A nanobody against bacterial phosphoribosylamine--glycine ligase

Target sequence: MNILIIGNGGREHALAWKAAQSPLAKKVFVAPGNAGTALEHNIENVNIAVTDIPALVKFAQDNQIDLTIVGPEAPLVIGVVDAFRAAGLKFSDRQKPLLN

Starting nanobody, numbered sequentially along the chain: QVQLQESGGGLVQPGGSLRLSCAASGRTSSNSYTSWFRQAPGKEREFVATANRAMTKTFYADSVQGRFTVSRDNAKNTVYLQMNSLKPEDTAVYYCAIDERDRGGYGPDYWGQGTQVTVSS

A model of the two together, with the target as the first chain:
Amino acid sequence: MNILIIGNGGREHALAWKAAQSPLAKKVFVAPGNAGTALEHNIENVNIAVTDIPALVKFAQDNQIDLTIVGPEAPLVIGVVDAFRAAGLKFSDRQKPLLN
Amino acid sequence: QVQLQESGGGLVQPGGSLRLSCAASGRTSSNSYTSWFRQAPGKEREFVATANRAMTKTFYADSVQGRFTVSRDNAKNTVYLQMNSLKPEDTAVYYCAIDERDRGGYGPDYWGQGTQVTVSS
């Protein structure tokens, strides 16, 4: 399973680190990530801003992302979930525990 | 129902400034966000800026960071977009939109009709 995490904070770092420990995870990406996620062996930072929805959708399609997790509020208020769903991409349920 | 009306668009030379207004009629939740989007001919609509009602959380697209500023006049129920150092790339129809966070949706619930901004040498 290929996982995309949208965010650049400590919570997104913790989610990415935990996701990368899963035997089901093949690749874990963080857009844009931070210096901490850049240092993790099994996590790849992607230079795409959290609000650049067209670029996030294209990346997710091109890399066959199976699950996307959004940390920060800004992409949500501007419609990232609707854009991903229109492209046939899956999001985690924000109201349920993520991976743990 | 909330209705949004943008104003303040126009023709301006590169390096110039404009201030857009987004006047809201009707009630919005205290948790709402007002966002600015823009769309140039033949391009997809893109995010410009967003702010919560309290103005304690603001966020800008990289292409406008440092040049554009969102502000709010609570008495007039109006959000502004101050656009400085305008470039030809900023030419677009500008839309304001409101996301009512308390309604459980993911993205704007209300849209304005847009105001044209043209930056030409």
């Amino acid at each position: 399973m290929n996982i995309l995490i949208i965010g650049n904070g400590g919570r997104e770092h913790a989610l990415a680190w935990k996701a990368a420990q899963s035997p089901l995870a093949k690749k874990v990406f963080v857009a844009p990530g931070n210096a901490g996620t850049a240092l993790e062996h099994n996590i790849e930072n992607v230079n795409i801003a959290v609000t650049d929805i067209p670029a996030l959708v294209k990346f997710a399609q091109d890399n066959q992302i199976d699950l996307t997790i959004v940390g920060p509020e800004a992409p949500l208020v501007i419609g990232v979930v609707d854009a991903f769903r229109a492209a046939g991409l899956k999001f985690s349920d924000r109201q349920k525990p993520l991976l743990n | 129902q909330v209705q949004l009306q943008e104003s303040g668009g126009g023709l301006v030379q590169p390096g110039g400034s404009l201030r857009l207004s987004c006047a809201a009629s009707g009630r919005t939740s205290s948790n709402s966000y007002t966002s600015w989007f823009r769309q140039a001919p033949g391009k997809e609509r893109e995010f410009v800026a967003t702010a919560n009602r309290a103005m304690t959380k603001t966020f800008y697209a990289d292409s406008v960071q440092g040049r554009f500023t969102v502000s709010r006049d609570n008495a007039k129920n109006t959000v502004y977009l101050q656009m400085n150092s305008l470039k030809p790339e900023d030419t677009a129809v500008y839309y304001c939109a409101i996301d009512e966070r308390d309604r459980g949706g993911y993205g704007p619930d209300y849209w304005g009709q847009g105001t044209q901004v043209t930056v030409s040498s």

All structures and binding outcomes described here were computed predictions, not experimental measurements.

1. The first design carried D99->L in the binder's CDR3 and was disfavored by the calculation relative to the starting nanobody, which remained the template. D99 had rested against V77, on a target helix. Leucine might seem a natural partner for valine, yet the mutant could not be placed reliably on the target. A hydrophobic side chain alone was apparently not what this position needed.

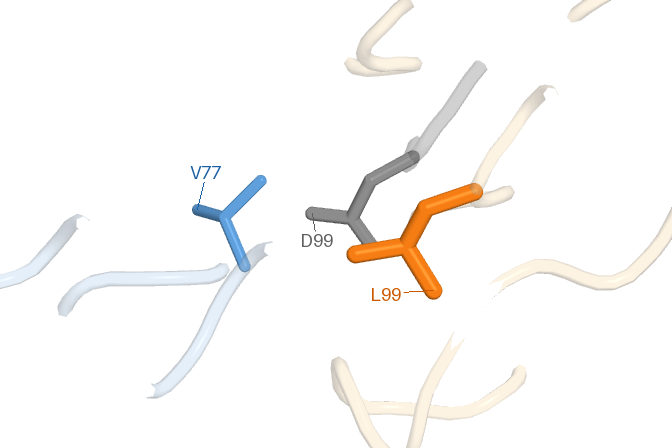
D99->L beside target V77, with the old side chain in gray, the new one in orange and the target residue in blue. These views use one predicted model apiece and draw its polar contacts as dashes; the discussion ignores those that don't recur across predictions.

2. At the same position, D99->G was also disfavored. Glycine removed the side chain that had met target V77, and no convincing binding mode emerged. Either the lost contact or a more flexible CDR3 could have been responsible.

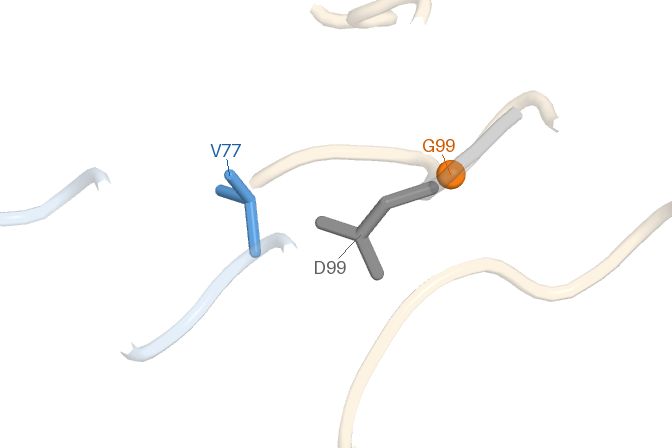
D99->G near target V77, with the variant overlaid on the template's pose.

3. The next mutation, F59->N in CDR2, was disfavored by the calculation. The binder's phenylalanine had lain against target A74, whereas the asparagine design had no dependable placement. A polar amide may have been a poor match for the methyl group of alanine, which offers it no hydrogen bond.

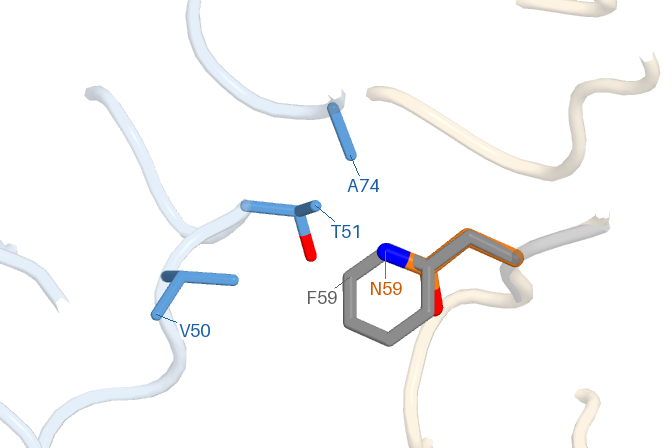
F59->N superimposed on the template's pose, with target V50, T51 and A74.

4. With R101->K in CDR3, the calculation showed no real preference, and the template stayed. The arginine had formed a salt bridge with target E73 and touched V77, but it also sat near the like charge of target R94. Lysine made no lasting contact, while binder T50 gained one with target I78. These gains and losses may have roughly cancelled.

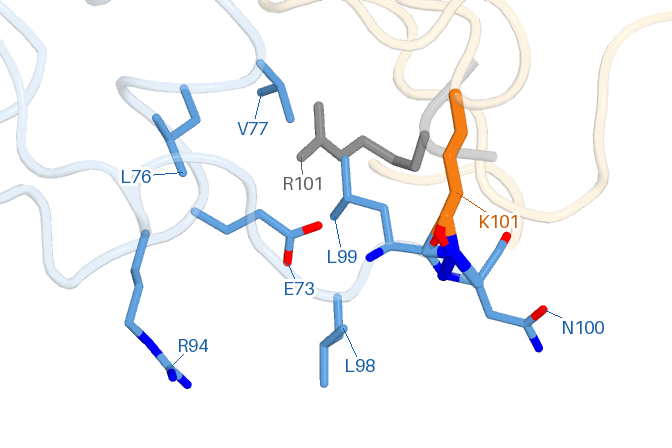
R101->K among target residues including E73, V77 and R94.

5. D99->N in CDR3 was favored by the calculation, and this design became the template. Asparagine lay against target V77 as aspartate had, and binder T50 picked up a contact with target I78. The two side chains are close in size and shape, but asparagine is neutral. Taken with leucine and glycine, this suggested that the position suited a compact polar group, preferably without a charge beside the nonpolar valine.

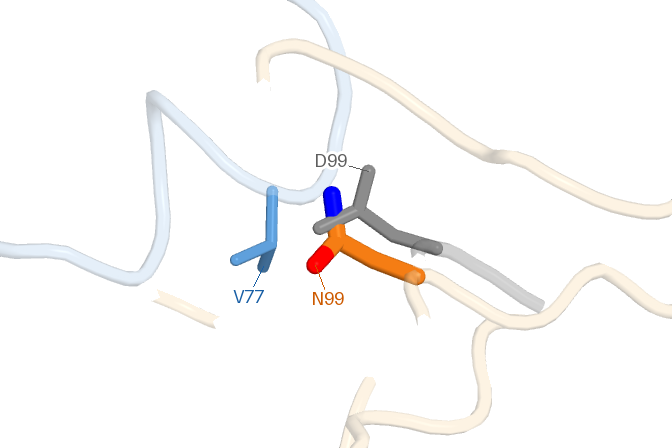
D99->N next to target V77.

6. F59->A in CDR2 came out about level with the template and was not kept. The ring had contacted target T51 and A74, which alanine only grazed. The aromatic ring therefore seemed dispensable here, and the earlier asparagine result may have reflected polarity more than lost bulk, although the two mutations were made on different templates.

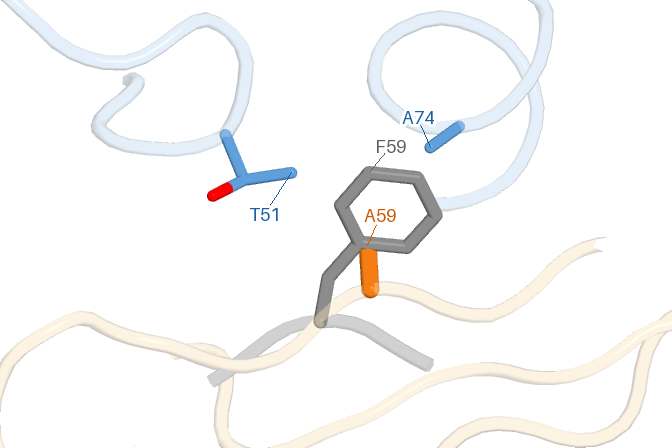
F59->A with target T51 and A74.

7. When G107->K was introduced in CDR3, the calculation disfavored it. The glycine backbone had been hydrogen-bonded to the backbone of target L76, and the lysine design found no trustworthy fit. Glycine allows a close approach and backbone angles that other residues adopt poorly, so a long side chain may have crowded or reshaped this part of the loop.

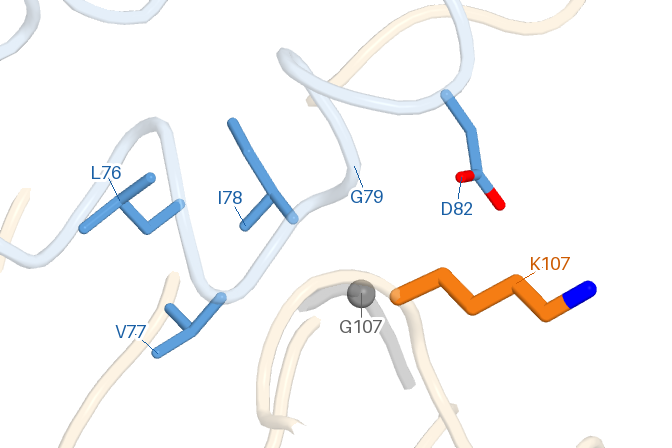
G107->K alongside target L76, V77, I78, G79 and D82.

8. The charge reversal D102->R in CDR3 was neither favored nor disfavored, so the template was unchanged. Neither side chain engaged the target consistently, but other contacts rearranged. The backbone of binder G107 exchanged its hydrogen bond to target L76 for one to D82, and binder N99 bonded to the backbone of target V77. Binder F59 lost touch with target T51, as did binder Y106 with target V81. The calculation treated the two arrangements as comparable.

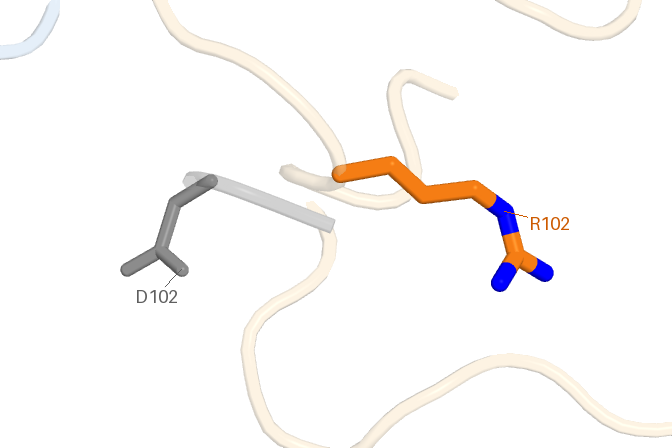
D102->R, with the earlier binder overlaid on the new pose and no target residue near enough to draw.

9. Y106->H, also in CDR3, made little difference to the calculation and was set aside. Tyrosine had covered target L76, V81 and D93 and hydrogen-bonded to D93. The smaller histidine touched and bonded to target D82 instead, and the binder shifted. New hydrogen bonds joined binder G105 to the backbone of target V81 and D82, and binder N99 to that of V77. They may have offset the loss of the binder's T50, F59 and G107 contacts with target I78, T51 and L76, respectively.

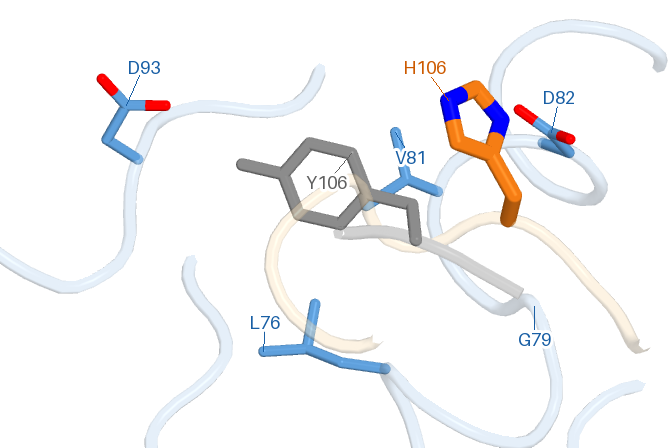
Y106->H with target L76, G79, V81, D82 and D93.

10. In CDR1, Y33->W was favored by the calculation and was carried forward in the template. Tyrosine had leaned on target E73 and V77 and hydrogen-bonded to E73. Tryptophan gave up that bond but still touched both residues and reached A74 as well. Broader coverage of this helical surface by the larger ring seemed to be worth more than the hydroxyl's hydrogen bond.

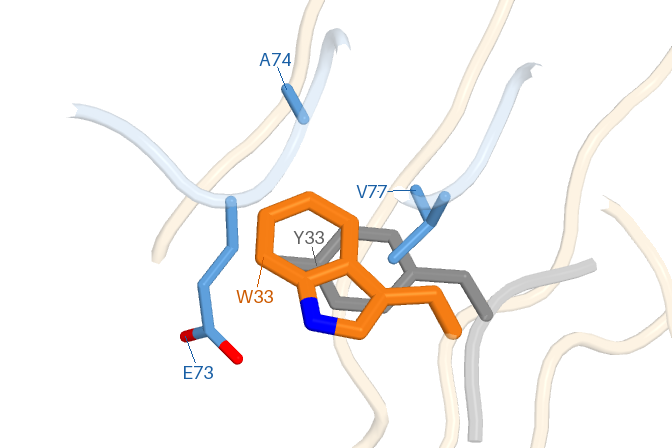
Y33->W beside target E73, A74 and V77.

11. N99->D restored the original CDR3 residue and was disfavored, so asparagine stayed. Both side chains contacted target V77, and the contacts alone did not explain the difference. The result agreed with design 5 and supported the inference that a charge was costly here, perhaps because a carboxylate loses favorable contact with water when it sits against a valine.

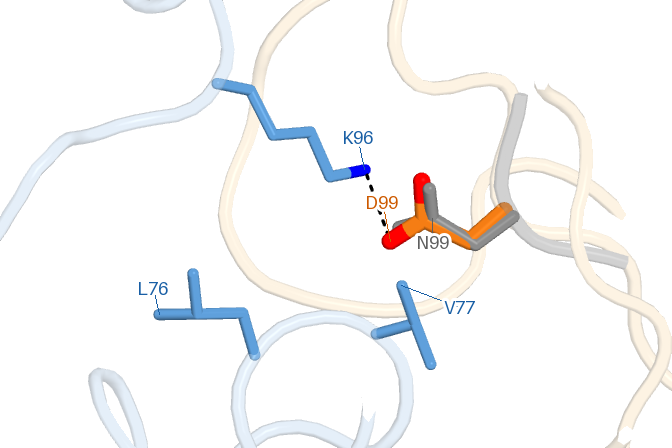
N99->D near target L76, V77 and K96.

12. This design combined T50->L and K57->Y in CDR2 with R101->K in CDR3, and the calculation strongly disfavored it. In the template, T50 had met target I78, K57 had only brushed target E73, and R101 had paired with E73 while touching V77. The triple mutant had no credible position on the target. R101->K alone had been neutral on an earlier template, which cast suspicion on the bulkier CDR2 residues or on the combination, but no single mutation could be blamed.

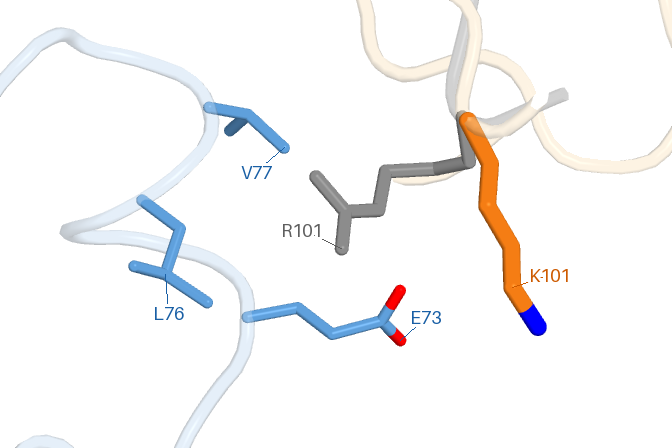
R101->K with target E73, L76 and V77, the variant superimposed on the template's pose.

13. This design combined T28->I in CDR1 with T58->K and F59->Y in CDR2, and the calculation favored it, so all three entered the template. Binder positions 28 and 58 had no persistent target contact before or after. Y59 lay against target V50, T51 and A74, just as F59 had, keeping an aromatic face there while adding a hydroxyl. The contacts did not account for the gain, and the credit belonged to the set.

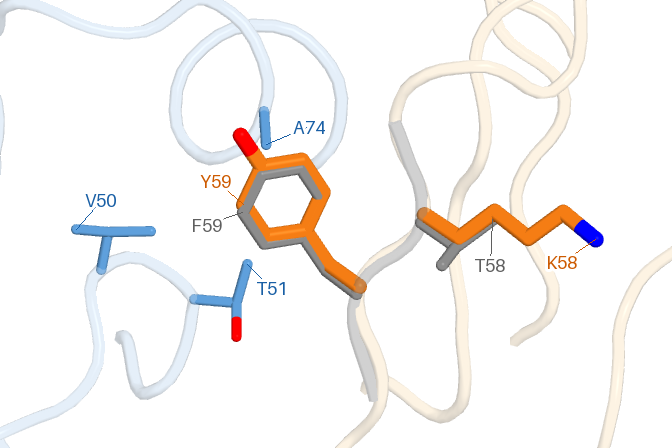
F59->Y and T58->K, shown with target V50, T51 and A74.

14. G107->S in CDR3 was disfavored by the calculation. The backbone bond to target L76 gave way to hydrogen bonds from serine's backbone and side chain to target D82, and the binder moved. Its K57 gained a salt bridge and its Y59 a hydrogen bond with target E73, but its W33, T50 and Y59 lost contact with target A74, I78 and V50, respectively. The new polar interactions apparently did not repay the lost nonpolar packing. As with lysine, adding a side chain here seemed to disturb the wider fit.

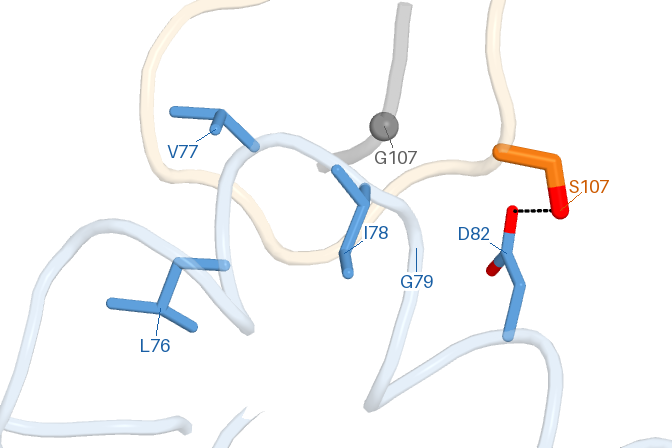
G107->S alongside target L76, V77, I78, G79 and D82.

15. For T50->V in the binder's CDR2, the calculation was essentially indifferent, and threonine was retained. Valine has nearly the same shape, with a methyl in place of the hydroxyl, and it preserved the contact with target I78. Elsewhere, binder R101 no longer nestled against target E73. Extra hydrophobicity at this size brought no predicted benefit.

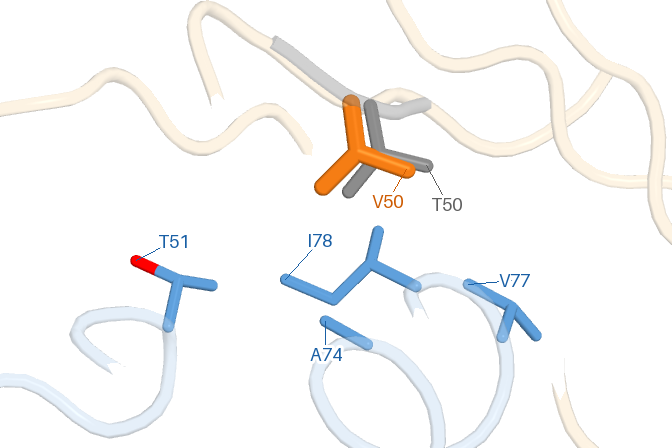
Binder T50->V with target T51, A74, V77 and I78.

16. Together, the CDR3 mutations R101->T, D102->S and G107->S were strongly disfavored. The short, neutral T101 lost the salt bridge to target E73 and only skimmed E73 and V77, while binder position 102 still had no stable partner. S107 again bonded to target D82 in place of L76. The binder shifted, its N99 bonding to the backbone of target V77 and its Y106 parting from target D93. Losing the salt bridge may have compounded the cost already seen for G107->S, though R101->T was never tested alone.

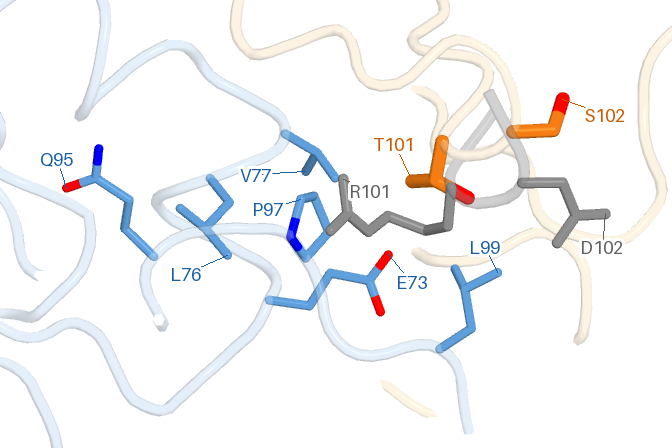
R101->T and D102->S near target residues including E73, L76 and V77.

17. A design with S35->F in CDR1 and N99->Y and R101->Y in CDR3 was heavily disfavored by the calculation. Binder S35 had been just within reach of target V77 and I78, N99 had rested on V77, and R101 had held the salt bridge to target E73. No reliable complex was predicted for the mutant. Three large rings may have overfilled the space around this helix while removing a charge pair, but their effects could not be separated.

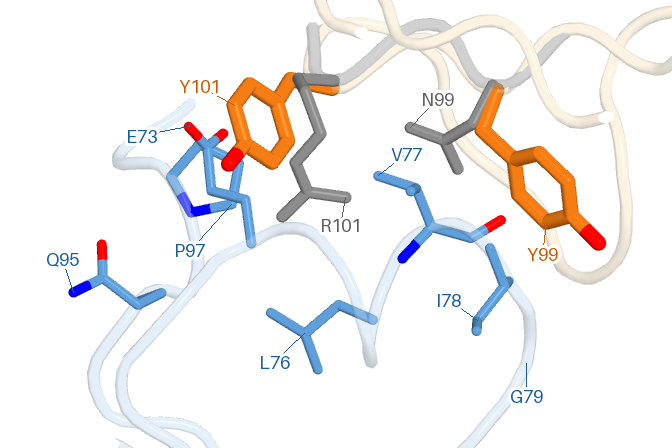
R101->Y and N99->Y overlaid on the template's pose, with target residues including E73, V77 and I78.

The best design overall was design 13, which the calculation strongly favored over the starting nanobody and whose interface was predicted with confidence. It carried T28->I, Y33->W, T58->K, F59->Y and D99->N.

Final sequence: QVQLQESGGGLVQPGGSLRLSCAASGRISSNSWTSWFRQAPGKEREFVATANRAMTKKYYADSVQGRFTVSRDNAKNTVYLQMNSLKPEDTAVYYCAINERDRGGYGPDYWGQGTQVTVSS

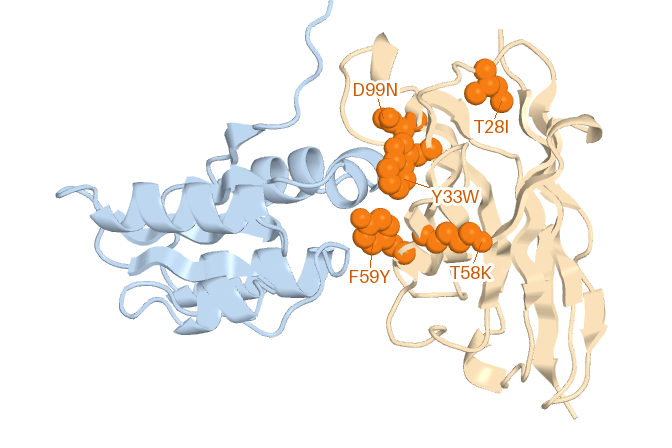
The whole final complex, with the target in pale blue, the binder in pale orange and the side chains that differ from the start as orange spheres.

For this target, the predictions favored a binder that covered the nonpolar helical residues A74, L76, V77, I78 and V81 and offered polar partners to the nearby acids. At binder position 33, tryptophan was preferred to tyrosine over target E73, A74 and V77. The framework aromatics F37 and F47 met target I78, together with a small branched residue, threonine or valine, at binder position 50. Position 99, against target V77, did best with compact, neutral asparagine. Y59 covered target V50, T51 and A74, although alanine was tolerated in its place on an earlier template.

In the rest of CDR3, R101 paired with target E73 and Y106 spanned target L76, V81 and D93, with lysine and histidine as roughly neutral substitutes, respectively. Position 107 did best as glycine, probably for its size or backbone freedom, since its hydrogen bond to target L76 was lost without penalty in designs 8 and 9. The predictions argued against aspartate, leucine or glycine at binder position 99, asparagine at 59, lysine or serine at 107, and combinations that replaced R101 while adding bulk elsewhere in the interface. They did not reward extra hydrogen bonds gained at the expense of nonpolar packing.